Substitutions in a minibinder designed against a Bacteroidales DUF4625 protein

The target is a DUF4625 domain-containing protein from Bacteroidales, and the sequence used may be a single domain of it.

Target sequence: MKYLIVFTVVLATFGACQPNDHDDVVPAIEMTAGTAFPTNCATVYRGESFEFNAVFTDNVELGSYSIEMHHNFDQHTHSTDAEQCTPDPVKQAVVPFRLIANYPLPSGLQRFEAKQTIFIPEDVDTGMYHFMVRLTDAAGWQIFKGISVRIADR

The site spans strands carrying H70, H71, R134 and the stretch from G140 to G146, along with neighboring loops. The binder is a 90-residue helical protein that meets it mainly through helices 3 and 4.

Starting binder: NKAKEEYIKKLEEIKKDEEGYKKLLDVLLEIYDYFKDSKDKLIKLLLKAIEYYKWIADDAKKGEIEEEEYKKESLLYLENALKILKHYKE

A model of the two together, with the target as the first chain:
């Protein structure tokens, strides 16, 4: 009985971890260097696929990410963190492309290179879209990265 | 901080209401205005998330997002706001 208590106390000392600074626990998205795609103002084409590529990091453990696309055909400039391009003329959406996709990440990773094939249907509207990534770590902290992507005909 | 606690209460009430997501942007914009000069890193992330949500909510008002999708996205931004506000220390 007493020997089991001593053994349990030793094991408990290895399990006590505490976050030191909640400001530093948010993950990071790398979309501007290396093989990253799309980058701001990239063009993608109807009837084709492209490969999303980004690097995710966290100081403790990654959790999941999402990719979101929606049209920005009535673009109003400035004030958002979404990176901007030269705006297109305003137009009305007829068959806008929309994407919301969520992906789990493998447990125990502090770094992951994400790759996803995204297909653009032939019948969606061309024009400027927001492309947004939401990255969540294992503790539930999130960071957002938004860029502009153009859907065009090749 | 009493304003923070009031915003948490408003967000919790929105979460309980089936139609509450339709009121979320107004509450988040109040939060944005209250914290706009903050230097806290988590609050800055919250402000950025609110800016992204405004695009979604504006598109929903134009009828360009399905209501179930708008409701699901609203819940995600609401939960992010709650998490940050509950952890925030003056």
């Amino acid at each position: 009985m007493k020997y089991l208590i001593v053994f349990t106390v030793v094991l408990a000392t290895f399990g006590a971890c505490q976050p030191n600074d909640h400001d530093d626990v948010v993950p990071a998205i790398e979309m501007t260097a290396g093989t990253a795609f799309p980058t701001n103002c990239a063009t993608v084409y109807r009837g084709e696929s492209f490969e999303f590529n980004a690097v995710f990091t966290d100081n403790v453990e990654l959790g999941s990410y999402s990719i979101e696309m929606h049209h920005n055909f009535d673009q109003h400039t400035h004030s958002t963190d979404a990176e901007q391009c030269t705006p297109d003329p305003v137009k009305q959406a007829v068959v806008p492309f929309r994407l919301i996709a969520n992906y789990p990440l493998p447990s125990g990773l502090q770094r992951f290179e994400a790759k996803q094939t995204i297909f653009i249907p032939e019948d969606v509207d061309t024009g400027m879209y927001h492309f947004m990534v939401r990255l969540t770590d294992a503790a539930g902290w999130q960071i957002f990265k938004g860029i502009s992507v153009r859907i065009a005909d090749r | 901080n009493k304003a923070k606690e009031e915003y948490i209460k408003k967000l919790e009430e929105i979460k309980k209401d089936e139609e509450g997501y339709k009121k979320l942007l107004d509450v988040l914009l109040e939060i944005y205005d209250y914290f706009k000069d903050s230097k806290d890193k988590l609050i800055k992330l919250l402000l950025k998330a609110i800016e992204y949500y405004k695009w979604i909510a504006d598109d929903a008002k134009k009828g360009e997002i399905e209501e179930e999708e708008y409701k699901k996205e609203s819940l995600l931004y609401l939960e992010n706001a709650l998490k940050i506000l509950k952890h925030y220390k003056e």

All structures and outcomes here are computed by structure prediction, not measured, and real binding may differ. Each mutant is made from, and compared with, the current lead, initially the starting binder.

I84R changes a helix 4 isoleucine that only grazes target W141. The mutant ranks worse. The arginine packs against W141, but binder L42 loses contact with target H22, so a closer approach to the tryptophan brings no net benefit.

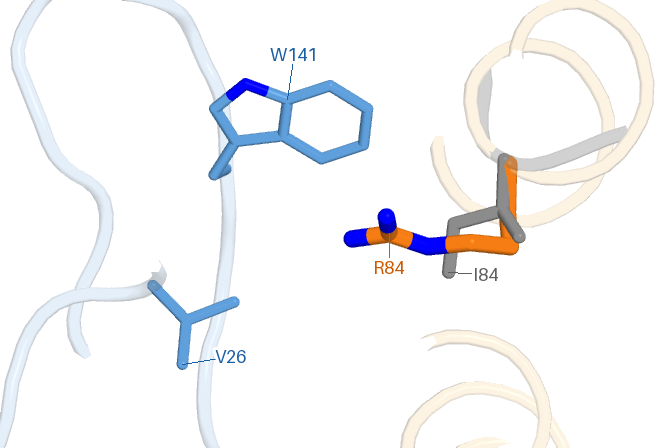
I84R beside target V26 and W141, with the old side chain in gray, the new one in orange and target residues in blue. In every panel, a dashed line is a polar contact in that particular model; only those that persist from model to model count as bonds in the text.

L42F/Y52K alters helix 3, where L42 rests on target H22 and W141, and Y52 lies on M132 and F144 while hydrogen bonding to the G146 backbone. This pair underperforms in silico. F42 touches V26 and W141, and K52 keeps the packing but not the hydrogen bond. Losing the tyrosine's ring and hydroxyl is a plausible cause, although the substitutions are not tested separately.

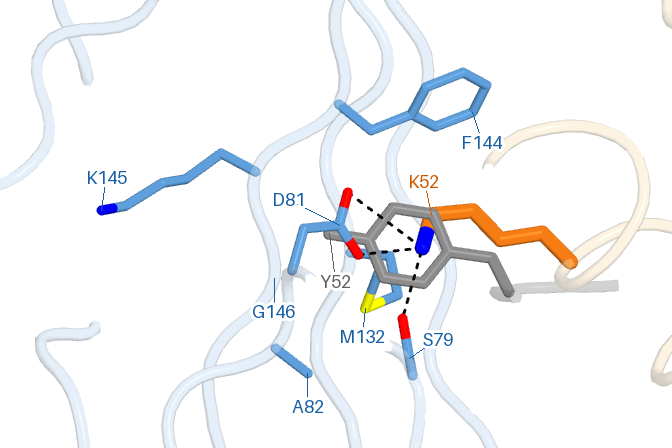
Y52K with target residues including M132, F144 and G146.

L45Q replaces a helix 3 leucine that sits against target V26. It ranks better and becomes the current lead. The glutamine packs on I143, while binder D59 gains a hydrogen bond to target H70, binder H87 reaches D24, and L42 leaves H22. These scattered changes suggest that the binder settles differently, with a polar side chain suiting the edge of the target strand.

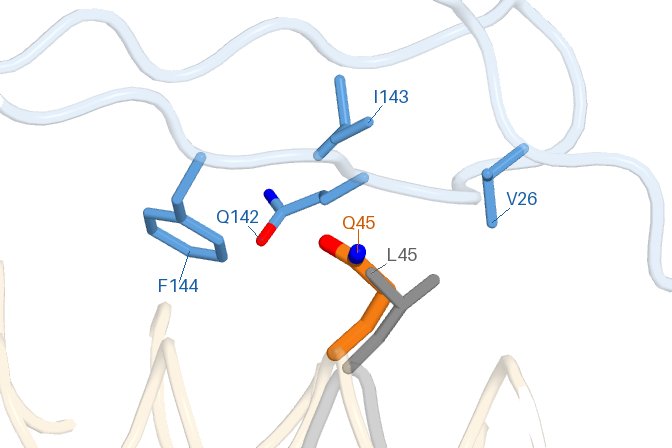
L45Q near target V26, Q142, I143 and F144.

E64Y/L76E combines a loop position that has no stable target contact with a helix 4 leucine that brushes R134. The ranking is essentially unchanged, and neither substitution is kept. Y64 lies on target P96 and hydrogen bonds to R98 through its backbone, and E76 packs on R134. The added contacts yield no evident gain.

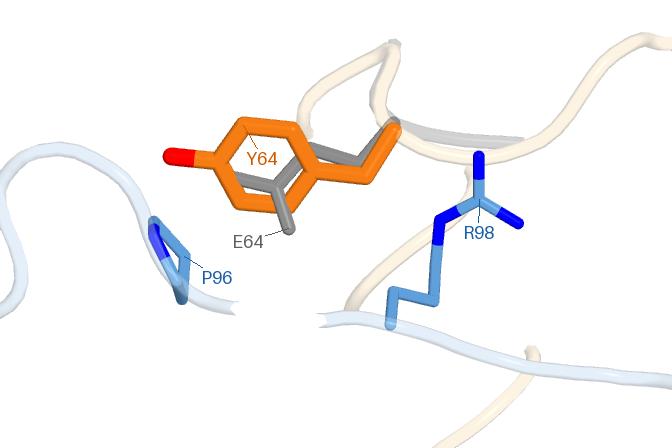
E64Y near target P96 and R98, with the old binder laid onto the new pose.

In L42K/W55D, the leucine being replaced touches target D24 and W141, and the helix 3 tryptophan lies against H70 and H130. The mutant outperforms the current lead in silico, and both substitutions are carried forward. K42 packs on V26 and W141, and D55 hydrogen bonds to H70, H76 and H78. Nearby, binder E51 gains a hydrogen bond to target S79, Y52 reaches H78, and D59 trades H70 for R98. Binder E73 also no longer sits close to the like-charged target E68. A small carboxylate probably suits the histidine cluster better than a bulky ring, but the credit cannot be divided between the substitutions.

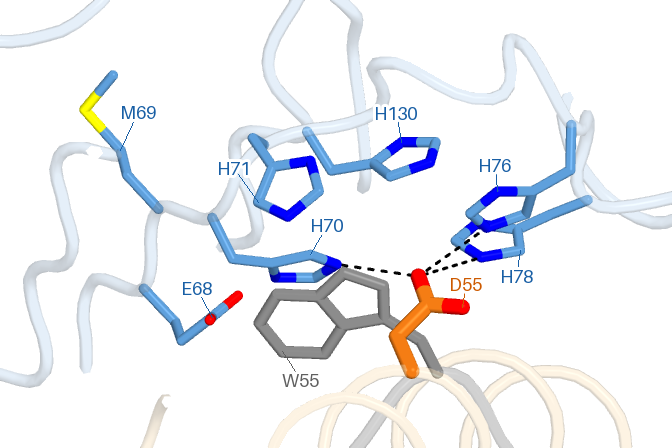
W55D among target residues including H70, H76, H78 and H130.

Y7F/A49T changes a helix 1 tyrosine with no lasting target contact and a helix 3 alanine that packs on F144. The result ranks far worse. F7 stays clear of the target and T49 still touches F144. Binder K42 loses V26, and the hydrogen bond that Q45 makes to the F144 backbone in the current lead shifts to the Q142 backbone. The branched threonine may crowd a close fit.

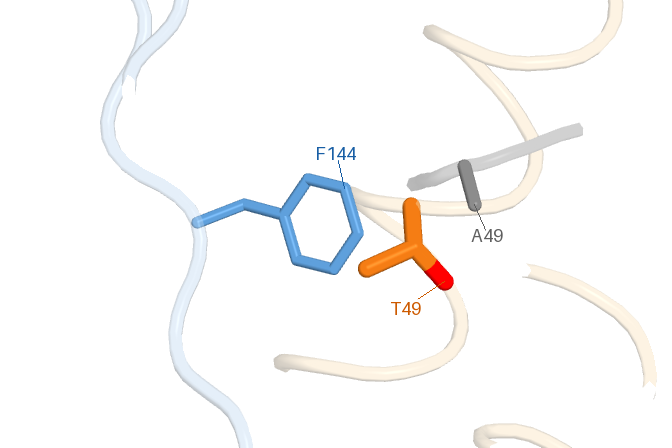
A49T against target F144.

E64Y/K89D replaces E64, which in the current lead hydrogen bonds to target H71, and K89, which lies off the interface near the C terminus. This mutant underperforms by a wide margin in silico. Y64 packs on A93 and P96 instead of bonding to H71, and binder K42 loses V26. The lost hydrogen bond may contribute, while D89 makes no contact that would reveal its role.

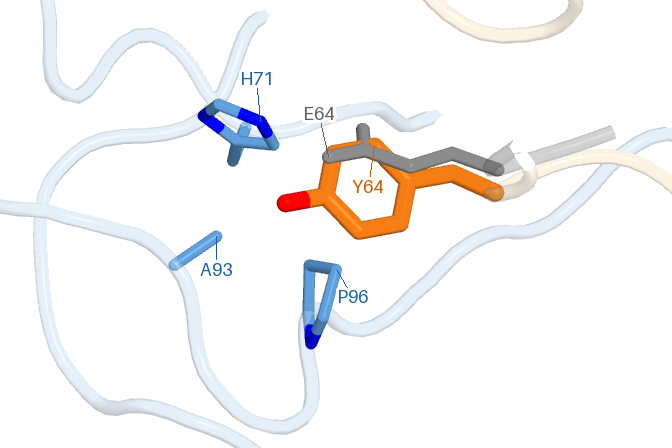
E64Y with target H71, A93 and P96.

E64D/E69D shortens both the glutamate bonded to target H71 and a helix 4 glutamate that packs on I100. It ranks worse. D64 only skims R98, and D69 scarcely reaches I100. Since charge is preserved, lost reach at one or both positions is the likely explanation.

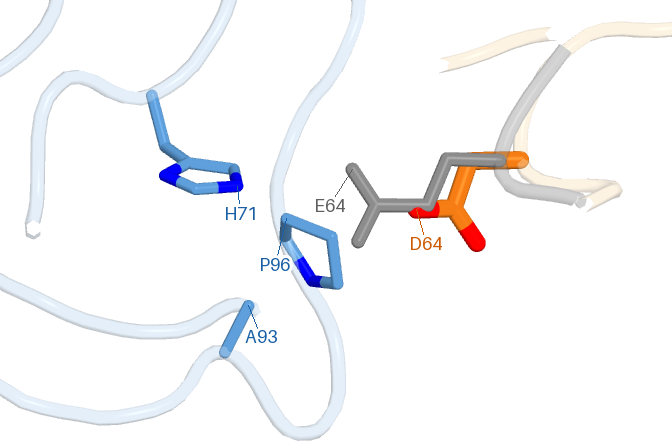
E64D near target H71, A93 and P96.

D58K/E64Y reverses the charge of a helix 3 residue with no steady target contact and replaces the glutamate partner of H71. In silico, it underperforms. K58 forms a salt bridge with target D74 and Y64 rests on P96, but these apparently do not make up for the missing H71 bond.

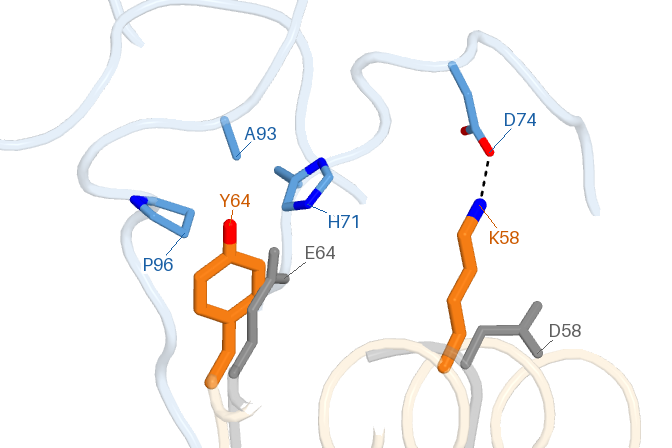
E64Y and D58K with target H71, D74, A93 and P96.

D37N/E64Y pairs the same exchange of the H71-bonded glutamate with a change at a loop aspartate outside the interface. The mutant ranks worse. N37 makes no stable contact, Y64 again lies on P96, and binder D59 stops packing on R98. Position 64 is the likelier source of the decline.

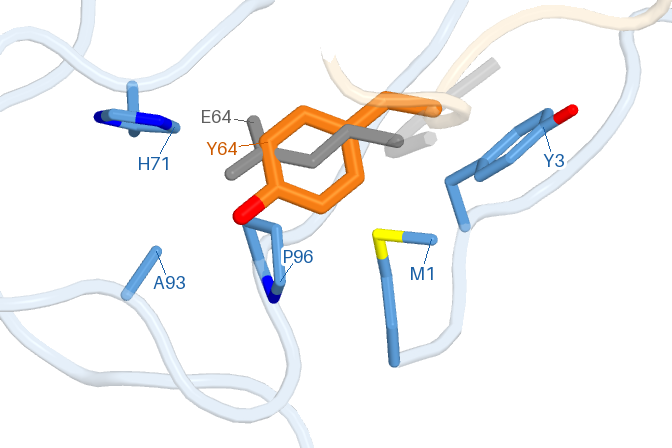
E64Y with target residues including H71, A93 and P96.

E64Y alone tests the glutamate that bonds to H71 without a second substitution. It too ranks worse. The tyrosine packs on P96, which appears to be a poor trade for the hydrogen bond. This fits the neutral result for E64Y/L76E, made when E64 had no contact to lose.

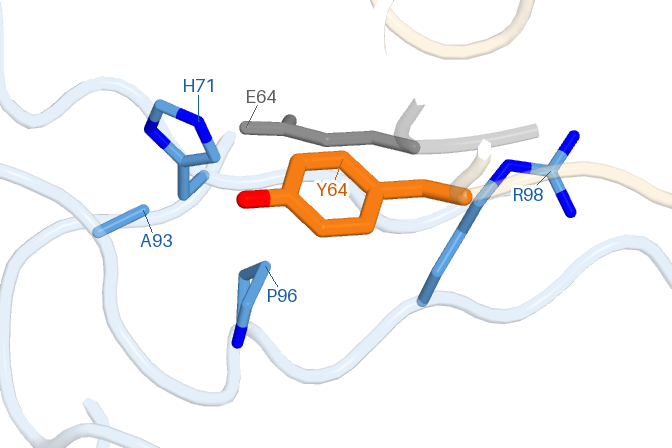
E64Y near target H71, A93, P96 and R98.

A49T is next made by itself, replacing the alanine against target F144. The single mutant underperforms in silico, though less severely than Y7F/A49T. T49 keeps the F144 contact and binder Y77 gains packing and a hydrogen bond with R134. However, K42 loses V26, and Q45 loses both I143 and the F144 backbone. The extra bulk probably pushes this part of helix 3 away from the strand.

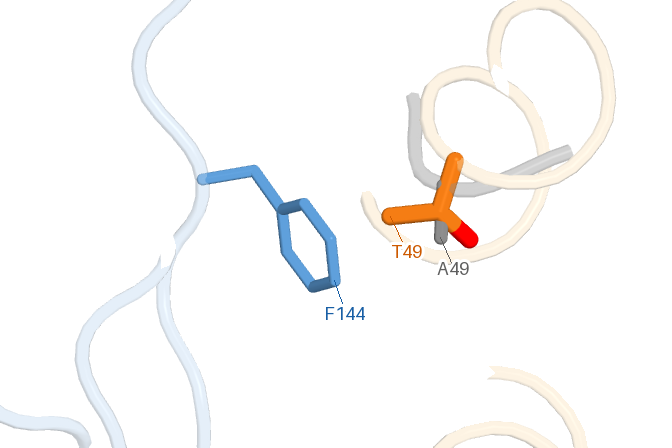
A49T beside target F144.

Q45G/D59V removes the glutamine that engages target I143 and the F144 backbone, together with the helix 3 aspartate salt-bridged to R98. The pair ranks far worse. G45 has no stable contact, V59 lies on H70, and binder D55 exchanges its H76 hydrogen bond for one to H130. Binder I56 and I65 gain packing on M132 and I100, respectively. The lost polar contacts likely outweigh this, and glycine may also weaken the helix, but neither substitution is isolated.

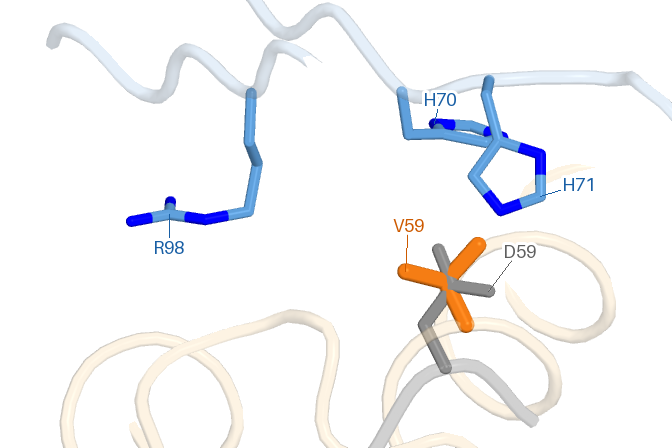
D59V with target H70, H71 and R98.

L76E on its own changes the leucine that lightly touches target R134. The ranking is about the same, and the current lead is retained. The glutamate is just as peripheral and forms no salt bridge, suggesting that this position contributes little.

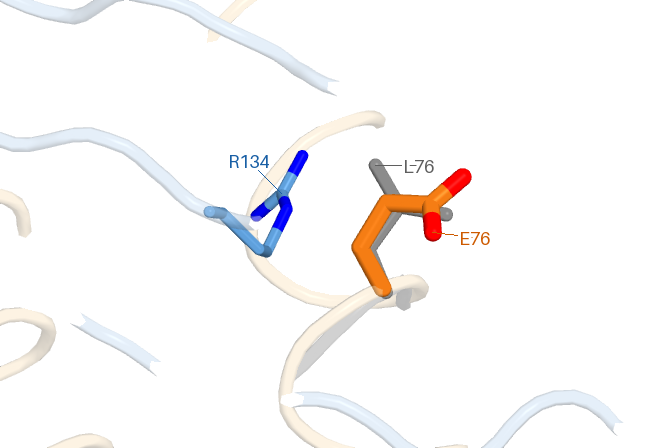
L76E near target R134.

D55E lengthens the aspartate that hydrogen bonds to target H70, H76 and H78. Despite the conservative change, the mutant ranks far worse. E55 bonds to H70 and H78 but misses H76. Binder Y77 gains a hydrogen bond to R134, while K42 loses V26 and Q45 loses I143 and the F144 backbone. The extra methylene seems to displace helix 3, implying that length matters here as well as charge.

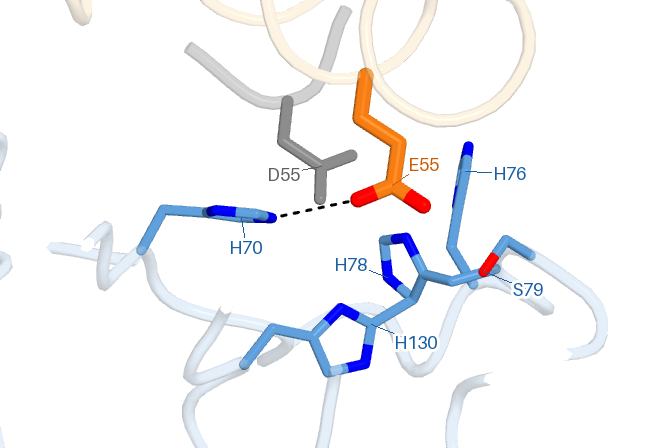
D55E among target H70, H76, H78, S79 and H130.

H87K replaces a helix 4 histidine that packs on target W141. It underperforms markedly in silico. The lysine also packs on W141, so the contacts do not explain the drop, although a flat ring may fit the indole better than a flexible chain.

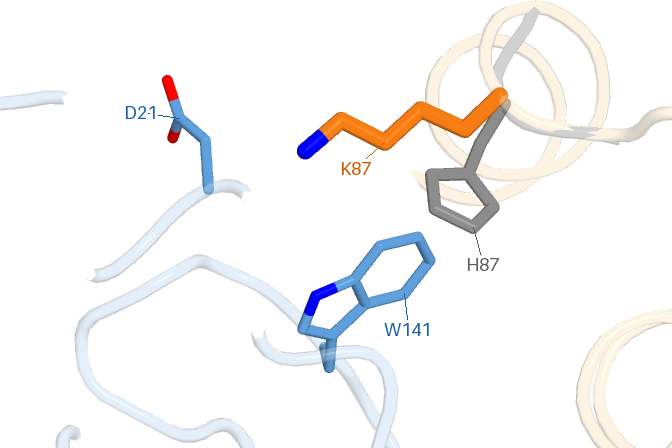
H87K with target D21 and W141.

The best design overall is L42K/L45Q/W55D, which ranks far better than the starting binder and has a confidently predicted interface.

Final binder: NKAKEEYIKKLEEIKKDEEGYKKLLDVLLEIYDYFKDSKDKKIKQLLKAIEYYKDIADDAKKGEIEEEEYKKESLLYLENALKILKHYKE

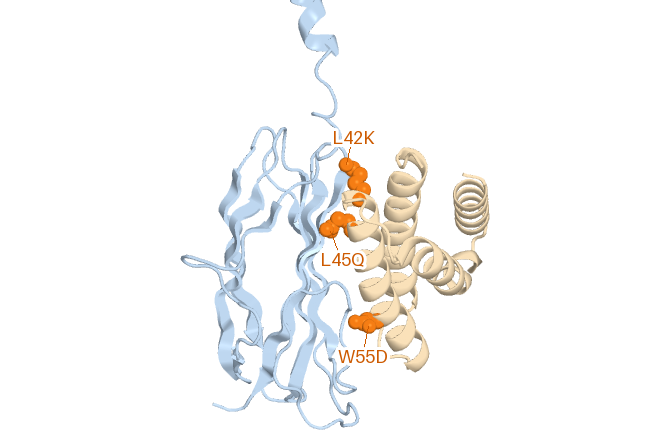
The final complex, with the target in pale blue, the binder in pale orange and side chains that differ from the start as orange spheres.

The predictions favor a binder that packs across the target's hydrophobic strand surface and places polar groups precisely around it. Target F144 is covered by a small residue at binder position 49 and by tyrosines at 52 and 77, with Y52 also bonding to the G146 backbone. Glutamine at 45 suits the strand edge at I143 and F144. Target W141 is met by K42, K83 and H87, with histidine preferred to lysine at 87. The histidine-rich region favors a short aspartate at 55 and a glutamate at 64 that reaches H71. Binder E51 bonds to target S79, and D59 and E73 pair with R98 and R134.

The predictions disfavor threonine at 49, a longer acid at 55, arginine at 84, and tyrosine at 64 once the H71 bond is present. Removing Q45 and D59 together, or shortening E64 and E69 together, also ranks worse. New peripheral contacts are not expected to compensate for disturbing the fit of helix 3.